# Side-chain swaps in a minibinder against an archaeal PIN domain protein

The site on this archaeal PIN domain-containing protein posed a mixed chemical problem: aromatic and aliphatic side chains lay among lysines and an arginine. A binder had to cover the greasy surface while leaving those charges paired or solvated.

Target sequence: MMFFVDATIFIKWVSASPKALSFEAALSGYVLYKISRGTPALTTTLVKDEVMIWLSRYRASKLEQFLKSLKALASLKIVAPLQKHEEEAVKMYGKYPLGISDLINLSVMKSYNIKVIYSTDKGFDSVPWVKRIFKELAQEGEFTEFLSMLKDKGVKFSFIYKK

Starting minibinder, 79 residues: MITKKQKFAADLIFVIAFYGGKDKESLDKMIEVVRKAKFLEKEQINDLIELLEKIKNTKGKEQDEAYQKLFDKLLEVYN

In silico complex, binder last:
Amino acid sequence: MMFFVDATIFIKWVSASPKALSFEAALSGYVLYKISRGTPALTTTLVKDEVMIWLSRYRASKLEQFLKSLKALASLKIVAPLQKHEEEAVKMYGKYPLGISDLINLSVMKSYNIKVIYSTDKGFDSVPWVKRIFKELAQEGEFTEFLSMLKDKGVKFSFIYKK
Amino acid sequence: MITKKQKFAADLIFVIAFYGGKDKESLDKMIEVVRKAKFLEKEQINDLIELLEKIKNTKGKEQDEAYQKLFDKLLEVYN
Repeated sequence: MMFFVDATIFIKWVSASPKALSFEAALSGYVLYKISRGTPALTTTLVKDEVMIWLSRYRASKLEQFLKSLKALASLKIVAPLQKHEEEAVKMYGKYPLGISDLINLSVMKSYNIKVIYSTDKGFDSVPWVKRIFKELAQEGEFTEFLSMLKDKGVKFSFIYKK
Repeated sequence: MITKKQKFAADLIFVIAFYGGKDKESLDKMIEVVRKAKFLEKEQINDLIELLEKIKNTKGKEQDEAYQKLFDKLLEVYN
């Protein structure tokens, strides 16, 4: 089953502090970790561009690192929206508490028959055919393995995690 | 399906992209992890440790260059 990943996941991870990793940053990193291990996922060039714009403003030294790190997300497919996706998004504008780029991404998801999104944006909860996953990731056993991997490499957490 | 080498490389890429290569404790832990990676060739292990040591012991442009070479080497291991 393929999932969509929006910019909130990437931004939470790239903006995180390794000296005090937050719970939400850890969940976001876990999404990317799953993709690196073969979980099939889709995102768009709009999402990639949004992350790059954010980095250029707040963490410019990480721009090259971000692009290089995408090559380690082997099961991530990155697609460019077509004009038909933009037209569909415009027809949806104002129906949901989502910006135009999110609506374009929803149109892309529909084209690929993808109904599940990894995102911190609760606005997607208003879309009846979309299931947003984020906090539920903490219940996966592999999340504990991810945290152990980070701890073994010196990452420090600002939260207490118990299964 | 990804290999043991690919998992190792991806894990290090996640951590070093995150840290920016400046924390000595994390660099020491990553060096330890690399030394234990029996599934890598000795040359790969030596190259990775050399780059991690250089990041630990230098500053400025020299440190930044070693950091980028480390990324490139890890991507080679991944591919």

None of these binders was made or assayed, so all structures and binding effects are predictions. Each trial was built on and compared with the template, meaning the best design up to that point.

## Trial 1: lysine in place of Ala17

Lysine in place of Ala17, in binder helix 1, left predicted affinity essentially unchanged. Alanine had only grazed target Lys62 and Gln65, whereas lysine lay against target Trp13 and hydrogen-bonded to its backbone. Losses elsewhere, including binder Tyr19's contacts with target Pro18 and Val155, may have offset that gain. The swap was not kept.

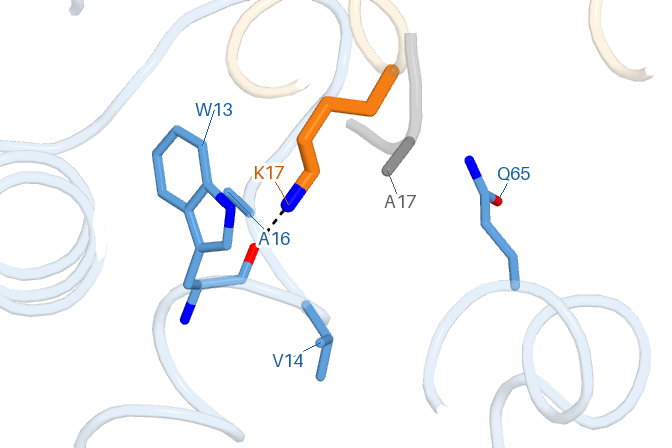
Lysine (orange) in place of Ala17 (gray), with target Trp13, Val14, Ala16 and Gln65 in blue. Here and below, any dashes link polar atoms that lie close in one sampled model; the description keeps to bonds found in a majority of the models.

## Trial 2: tyrosine in place of Asp11 and Lys29, glutamate in place of Asp72

With tyrosine in place of both Asp11 (helix 1) and Lys29 (helix 2), and glutamate in place of Asp72 (helix 4), predicted affinity decreased sharply. The aspartates had formed salt bridges with target Arg37 and Lys68, respectively, and the lysine had rested against target Asp152, Lys153 and Gly154. The variant could not be placed reliably, and no single swap could be blamed.

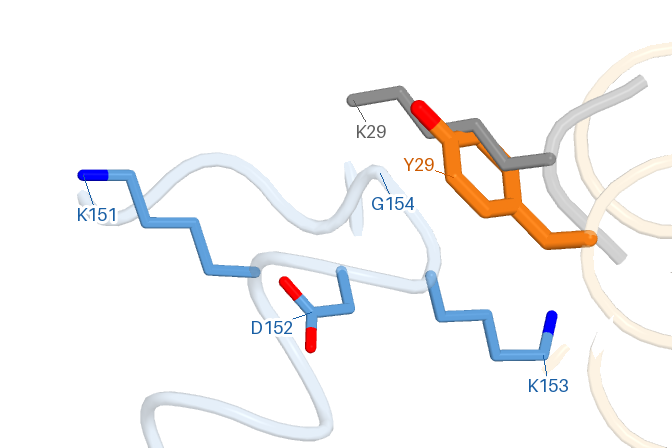
Tyrosine in place of Lys29, with target Asp152, Lys153 and Gly154.

## Trial 3: glutamate in place of Phe71

Predicted affinity decreased with glutamate in place of Phe71 in helix 4. The ring had leaned on target Gln65 and Lys68. The variant's pose was uncertain, but a carboxylate probably could not replace that broad nonpolar contact, even beside a lysine.

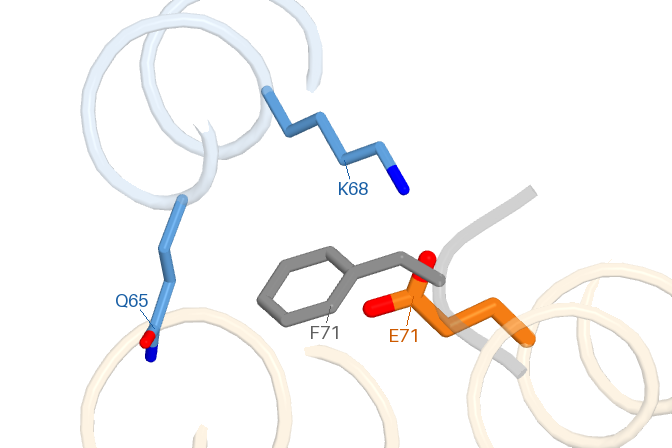
Glutamate in place of Phe71, with target Gln65 and Lys68.

## Trial 4: tryptophan in place of Asp11

Tryptophan in place of Asp11 caused a large decrease in predicted affinity. Aspartate had paired with target Arg37 and touched target Met149. No dependable pose emerged, leaving both lost charge and added bulk as plausible causes.

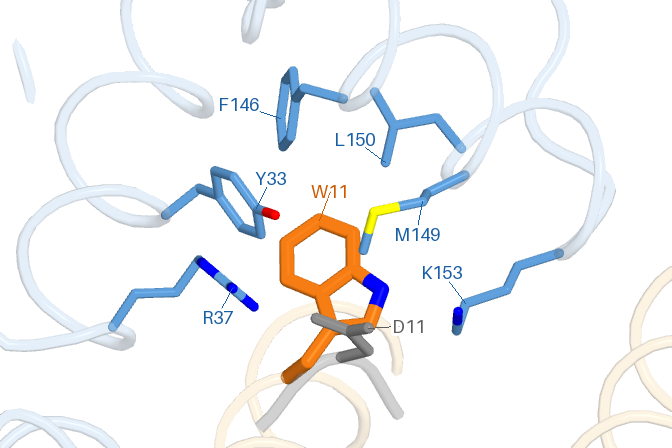
Tryptophan in place of Asp11, with target Tyr33, Arg37 and Met149.

## Trial 5: valine in place of Asp11

Valine in place of Asp11 decreased predicted affinity, though less than tryptophan had. Its contacts were also uncertain. Since even a compact nonpolar residue fell short, the salt bridge to target Arg37 probably mattered in its own right.

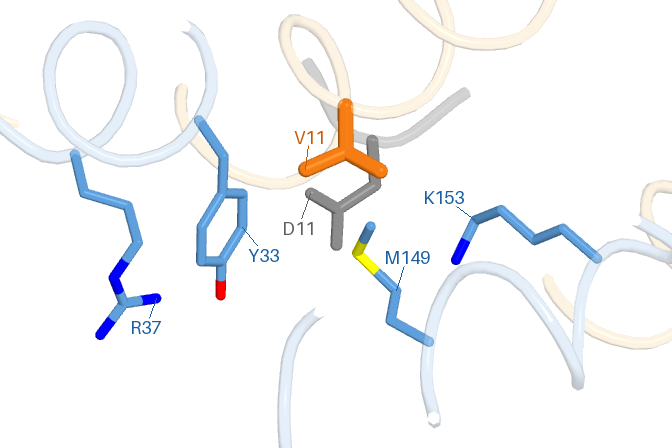
Valine in place of Asp11, with target Tyr33, Arg37 and Met149.

## Trial 6: leucine in place of Tyr19

Predicted affinity held about level with leucine in place of Tyr19, in the loop after helix 1. Leucine kept tyrosine's contacts with target Pro18 and Val155 and also reached target Trp13 and Ala16. The extra packing brought no evident benefit, and the template stayed as it was.

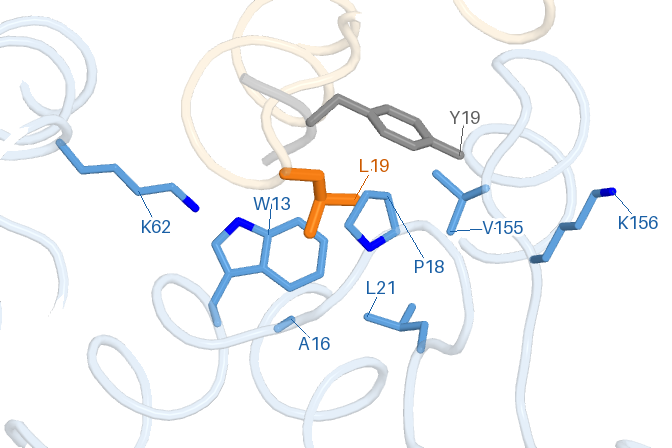
Leucine in place of Tyr19, with target Trp13, Ala16, Pro18 and Val155.

## Trial 7: aspartate in place of Leu75

Aspartate in place of Leu75, in helix 4, brought a decrease in predicted affinity. Leucine had nestled against target Lys68 and Lys71. Lysine has a long hydrocarbon stem, which a short acid would presumably cover poorly, although no trustworthy pose was available to show this.

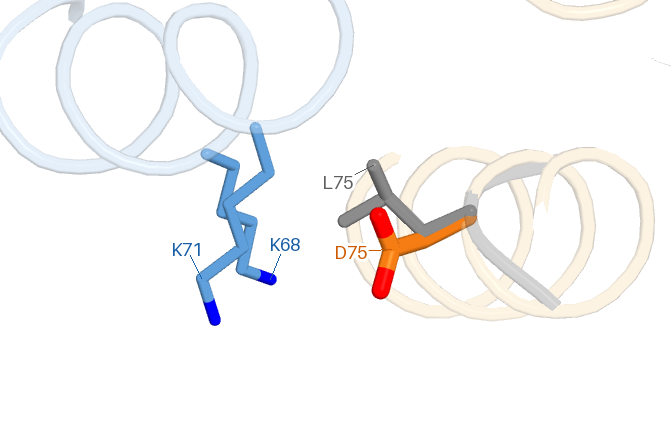
Aspartate in place of Leu75, laid onto the earlier design's pose, with target Lys68 and Lys71.

## Trial 8: glycine in place of Tyr19

Glycine in place of Tyr19 increased predicted affinity and entered the template. The ring's packing against target Pro18 and Val155 was lost, and glycine hardly met the target. Elsewhere, binder Asp11 gained a hydrogen bond to target Tyr33, and binder Val33 and Phe71 reached target Lys153 and Ser69, respectively. Glycine's backbone freedom may have let the helices settle differently.

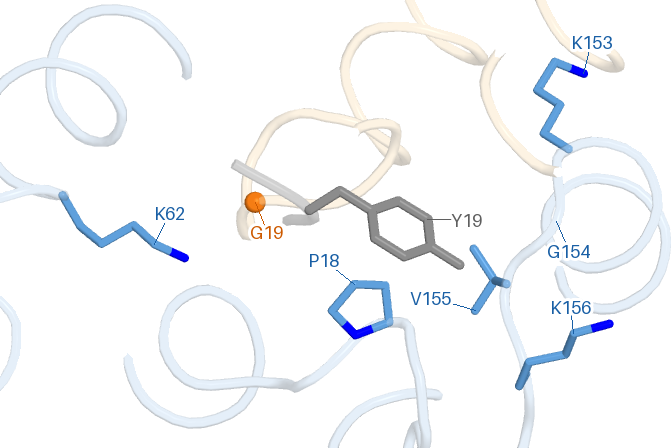
Glycine in place of Tyr19, with target Pro18, Lys62 and Val155.

## Trial 9: methionine in place of Ala17

With methionine in place of Ala17, predicted affinity increased, and the swap was carried forward. Where alanine had only brushed the surface, methionine packed against target Trp13 and Ser69 and made a backbone hydrogen bond with target Lys62. Lysine had reached the same tryptophan without benefit on the earlier template, suggesting that nonpolar character mattered as well as length.

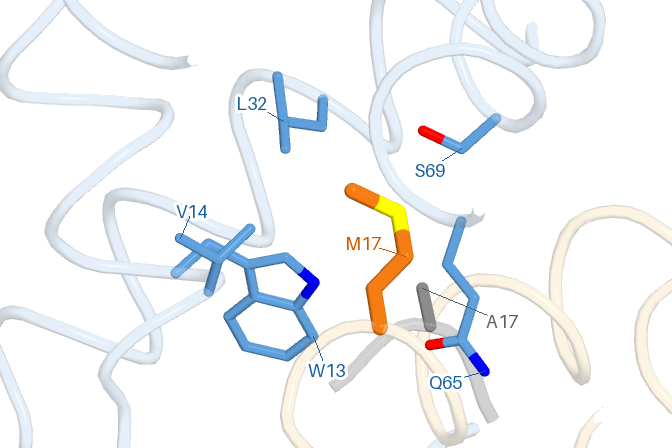
Methionine in place of Ala17, with target Trp13, Gln65 and Ser69.

## Trial 10: tryptophan in place of Leu12 and Ser26, arginine in place of Lys29

Tryptophan in place of both Leu12 (helix 1) and Ser26 (helix 2), with arginine in place of Lys29, decreased predicted affinity steeply. Binder position 12 still met target Lys153, but position 26 lost its hydrogen bond to the backbone of target Gly154. Arginine touched that glycine instead of target Asp152 and Lys153, and binder Glu25 lost its salt bridge to target Lys156. The broken polar contacts may have contributed, but the swaps' effects could not be separated.

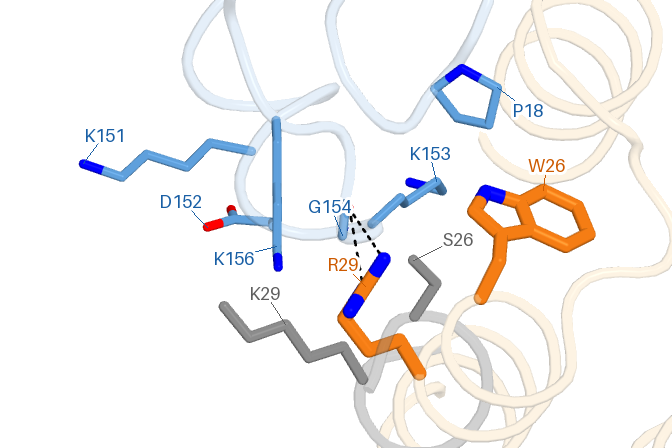
Arginine in place of Lys29 and tryptophan in place of Ser26, with target Lys153, Gly154 and Lys156.

## Trial 11: asparagine in place of Gly20

Asparagine in place of loop residue Gly20 decreased predicted affinity. It packed against target Pro18, which glycine had scarcely reached, but hydrogen bonds from binder Phe18 to target Lys62 and from binder Gln68 to target Gln65 disappeared. The local gain may have cost a better fit elsewhere.

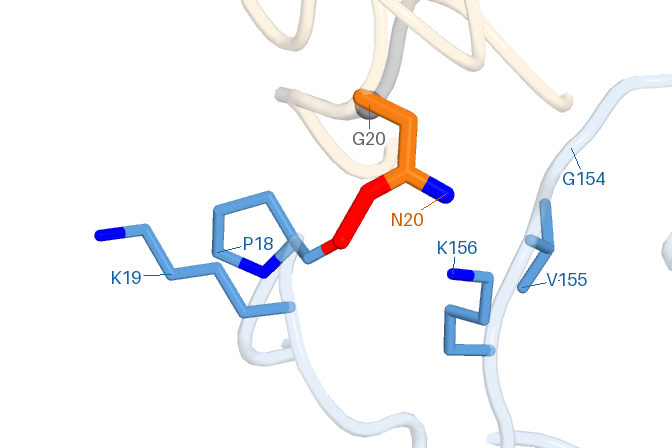
Asparagine in place of Gly20, with target Pro18 and Lys19.

## Trial 12: tyrosine in place of Asn79

At the binder's C-terminus, tyrosine in place of Asn79 decreased predicted affinity. Asparagine had skimmed target Lys71, while tyrosine lay against it and hydrogen-bonded to its backbone. Binder Phe14 and Gln68, however, lost hydrogen bonds to target Trp13 and Gln65, perhaps outweighing the new contact.

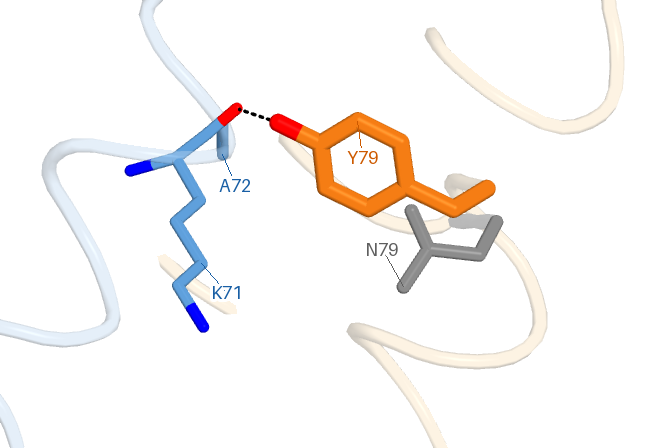
Tyrosine in place of Asn79, with target Lys71 and Ala72.

## Trial 13: serine in place of Gly19

Serine in place of Gly19 produced a large decrease in predicted affinity. Both residues made only glancing contact with target Pro18 and Lys62, yet binder Phe14 and Phe18 lost backbone hydrogen bonds with target Trp13 and Lys62. Smallness was apparently insufficient: the loop may have favored a backbone shape easier for glycine than for serine, leucine or tyrosine.

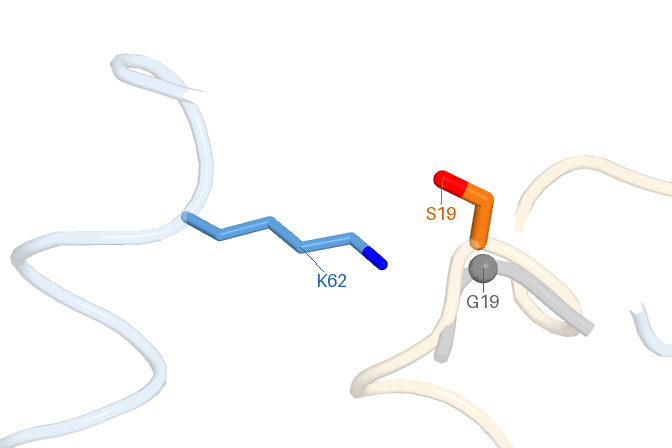
Serine in place of Gly19, with target Lys62.

## Trial 14: alanine in place of Phe18

Alanine in place of Phe18, at the end of helix 1, increased predicted affinity and joined the template. Alanine retained contact with target Trp13 and Val155 but gave up others, including target Pro18 and Leu21. Meanwhile, binder Asp11 regained its hydrogen bond to target Tyr33, and binder Ile13 and Phe14 settled against target Ala72 and Trp13. Removing the ring may have seated the helix better.

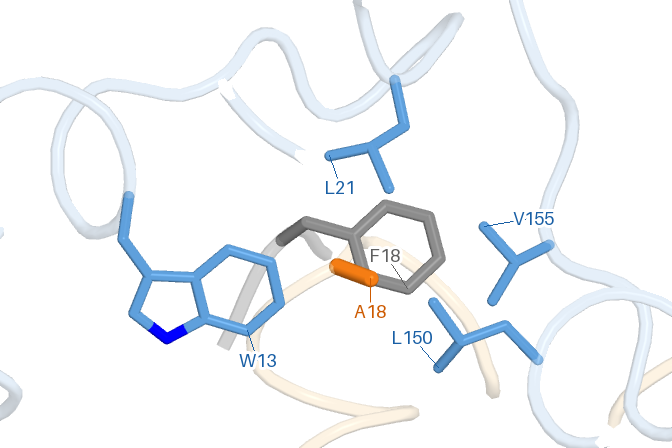
Alanine in place of Phe18, with the old binder laid onto the new pose beside target Trp13, Leu21 and Val155.

## Trial 15: asparagine in place of Gln68

With asparagine in place of Gln68 in helix 4, predicted affinity decreased greatly. Glutamine had only grazed target Lys68, whereas asparagine made a backbone hydrogen bond there and also hydrogen-bonded to target Glu64. Binder Asp11, Ile13 and Phe14 lost contacts with target Tyr33, Ala72 and Phe146, respectively, but this exchange did not readily explain so large a drop.

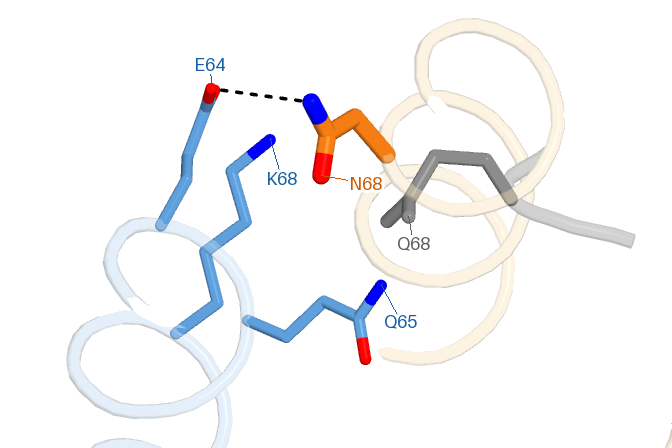
Asparagine in place of Gln68, with target Glu64, Gln65 and Lys68.

## Trial 16: leucine in place of Phe14, isoleucine in place of Tyr67, asparagine in place of Gln68

Together, leucine in place of Phe14 (helix 1), isoleucine in place of Tyr67 and asparagine in place of Gln68 (both helix 4) increased predicted affinity, and all were kept. Leucine preserved the ring's packing against target Trp13, Leu32 and Tyr33, let go of target Ser36 and Phe146, and added a backbone hydrogen bond with the tryptophan. Isoleucine met target Gln65, where tyrosine had no longer held a steady contact.

Asparagine made the same contacts as when it had fared badly alone. One or both companion swaps therefore appeared to alter or outweigh its effect.

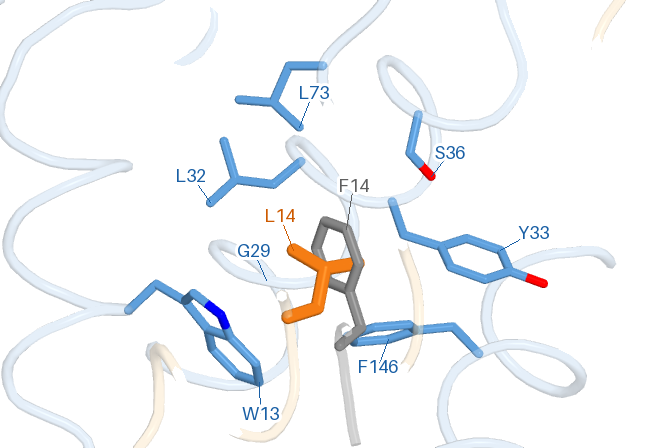
Leucine in place of Phe14, with target Trp13, Leu32, Tyr33 and Phe146.

## The best design overall

The last template carried Leu14, Met17, Ala18, Gly19, Ile67 and Asn68, and its predicted affinity was far above that of the start.

Final sequence: MITKKQKFAADLILVIMAGGGKDKESLDKMIEVVRKAKFLEKEQINDLIELLEKIKNTKGKEQDEAINKLFDKLLEVYN

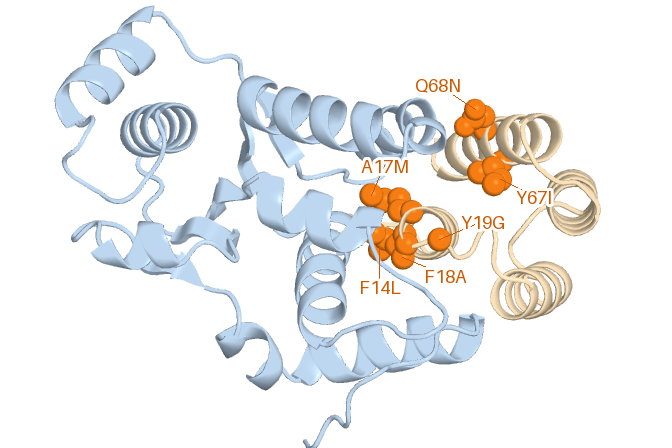
The final complex, with the target pale blue, the binder pale orange and side chains that differ from the start as orange spheres.

## What this target wanted from a binder

The predictions favored nonpolar side chains from helix 1 around target Trp13, Leu32 and Tyr33: a hydrophobe at binder position 14, methionine at 17 and a small alanine at 18, followed by glycine at loop positions 19 and 20. They also favored aspartate at binder position 11, opposite target Arg37. On helix 4, they preferred binder Phe71 and Leu75 to acids, despite the nearby target lysines. Binder Glu25 and Asp72 formed modelled salt bridges with target Lys156 and Lys68, though neither was varied alone.

The predictions argued against replacing the paired acid at binder position 11 with a hydrophobe, adding side chains to the loop glycines, or putting tyrosine at the C-terminus. Extra local contact was a poor guide to predicted affinity, so each swap had to be judged across the whole interface and alongside the swaps that came with it.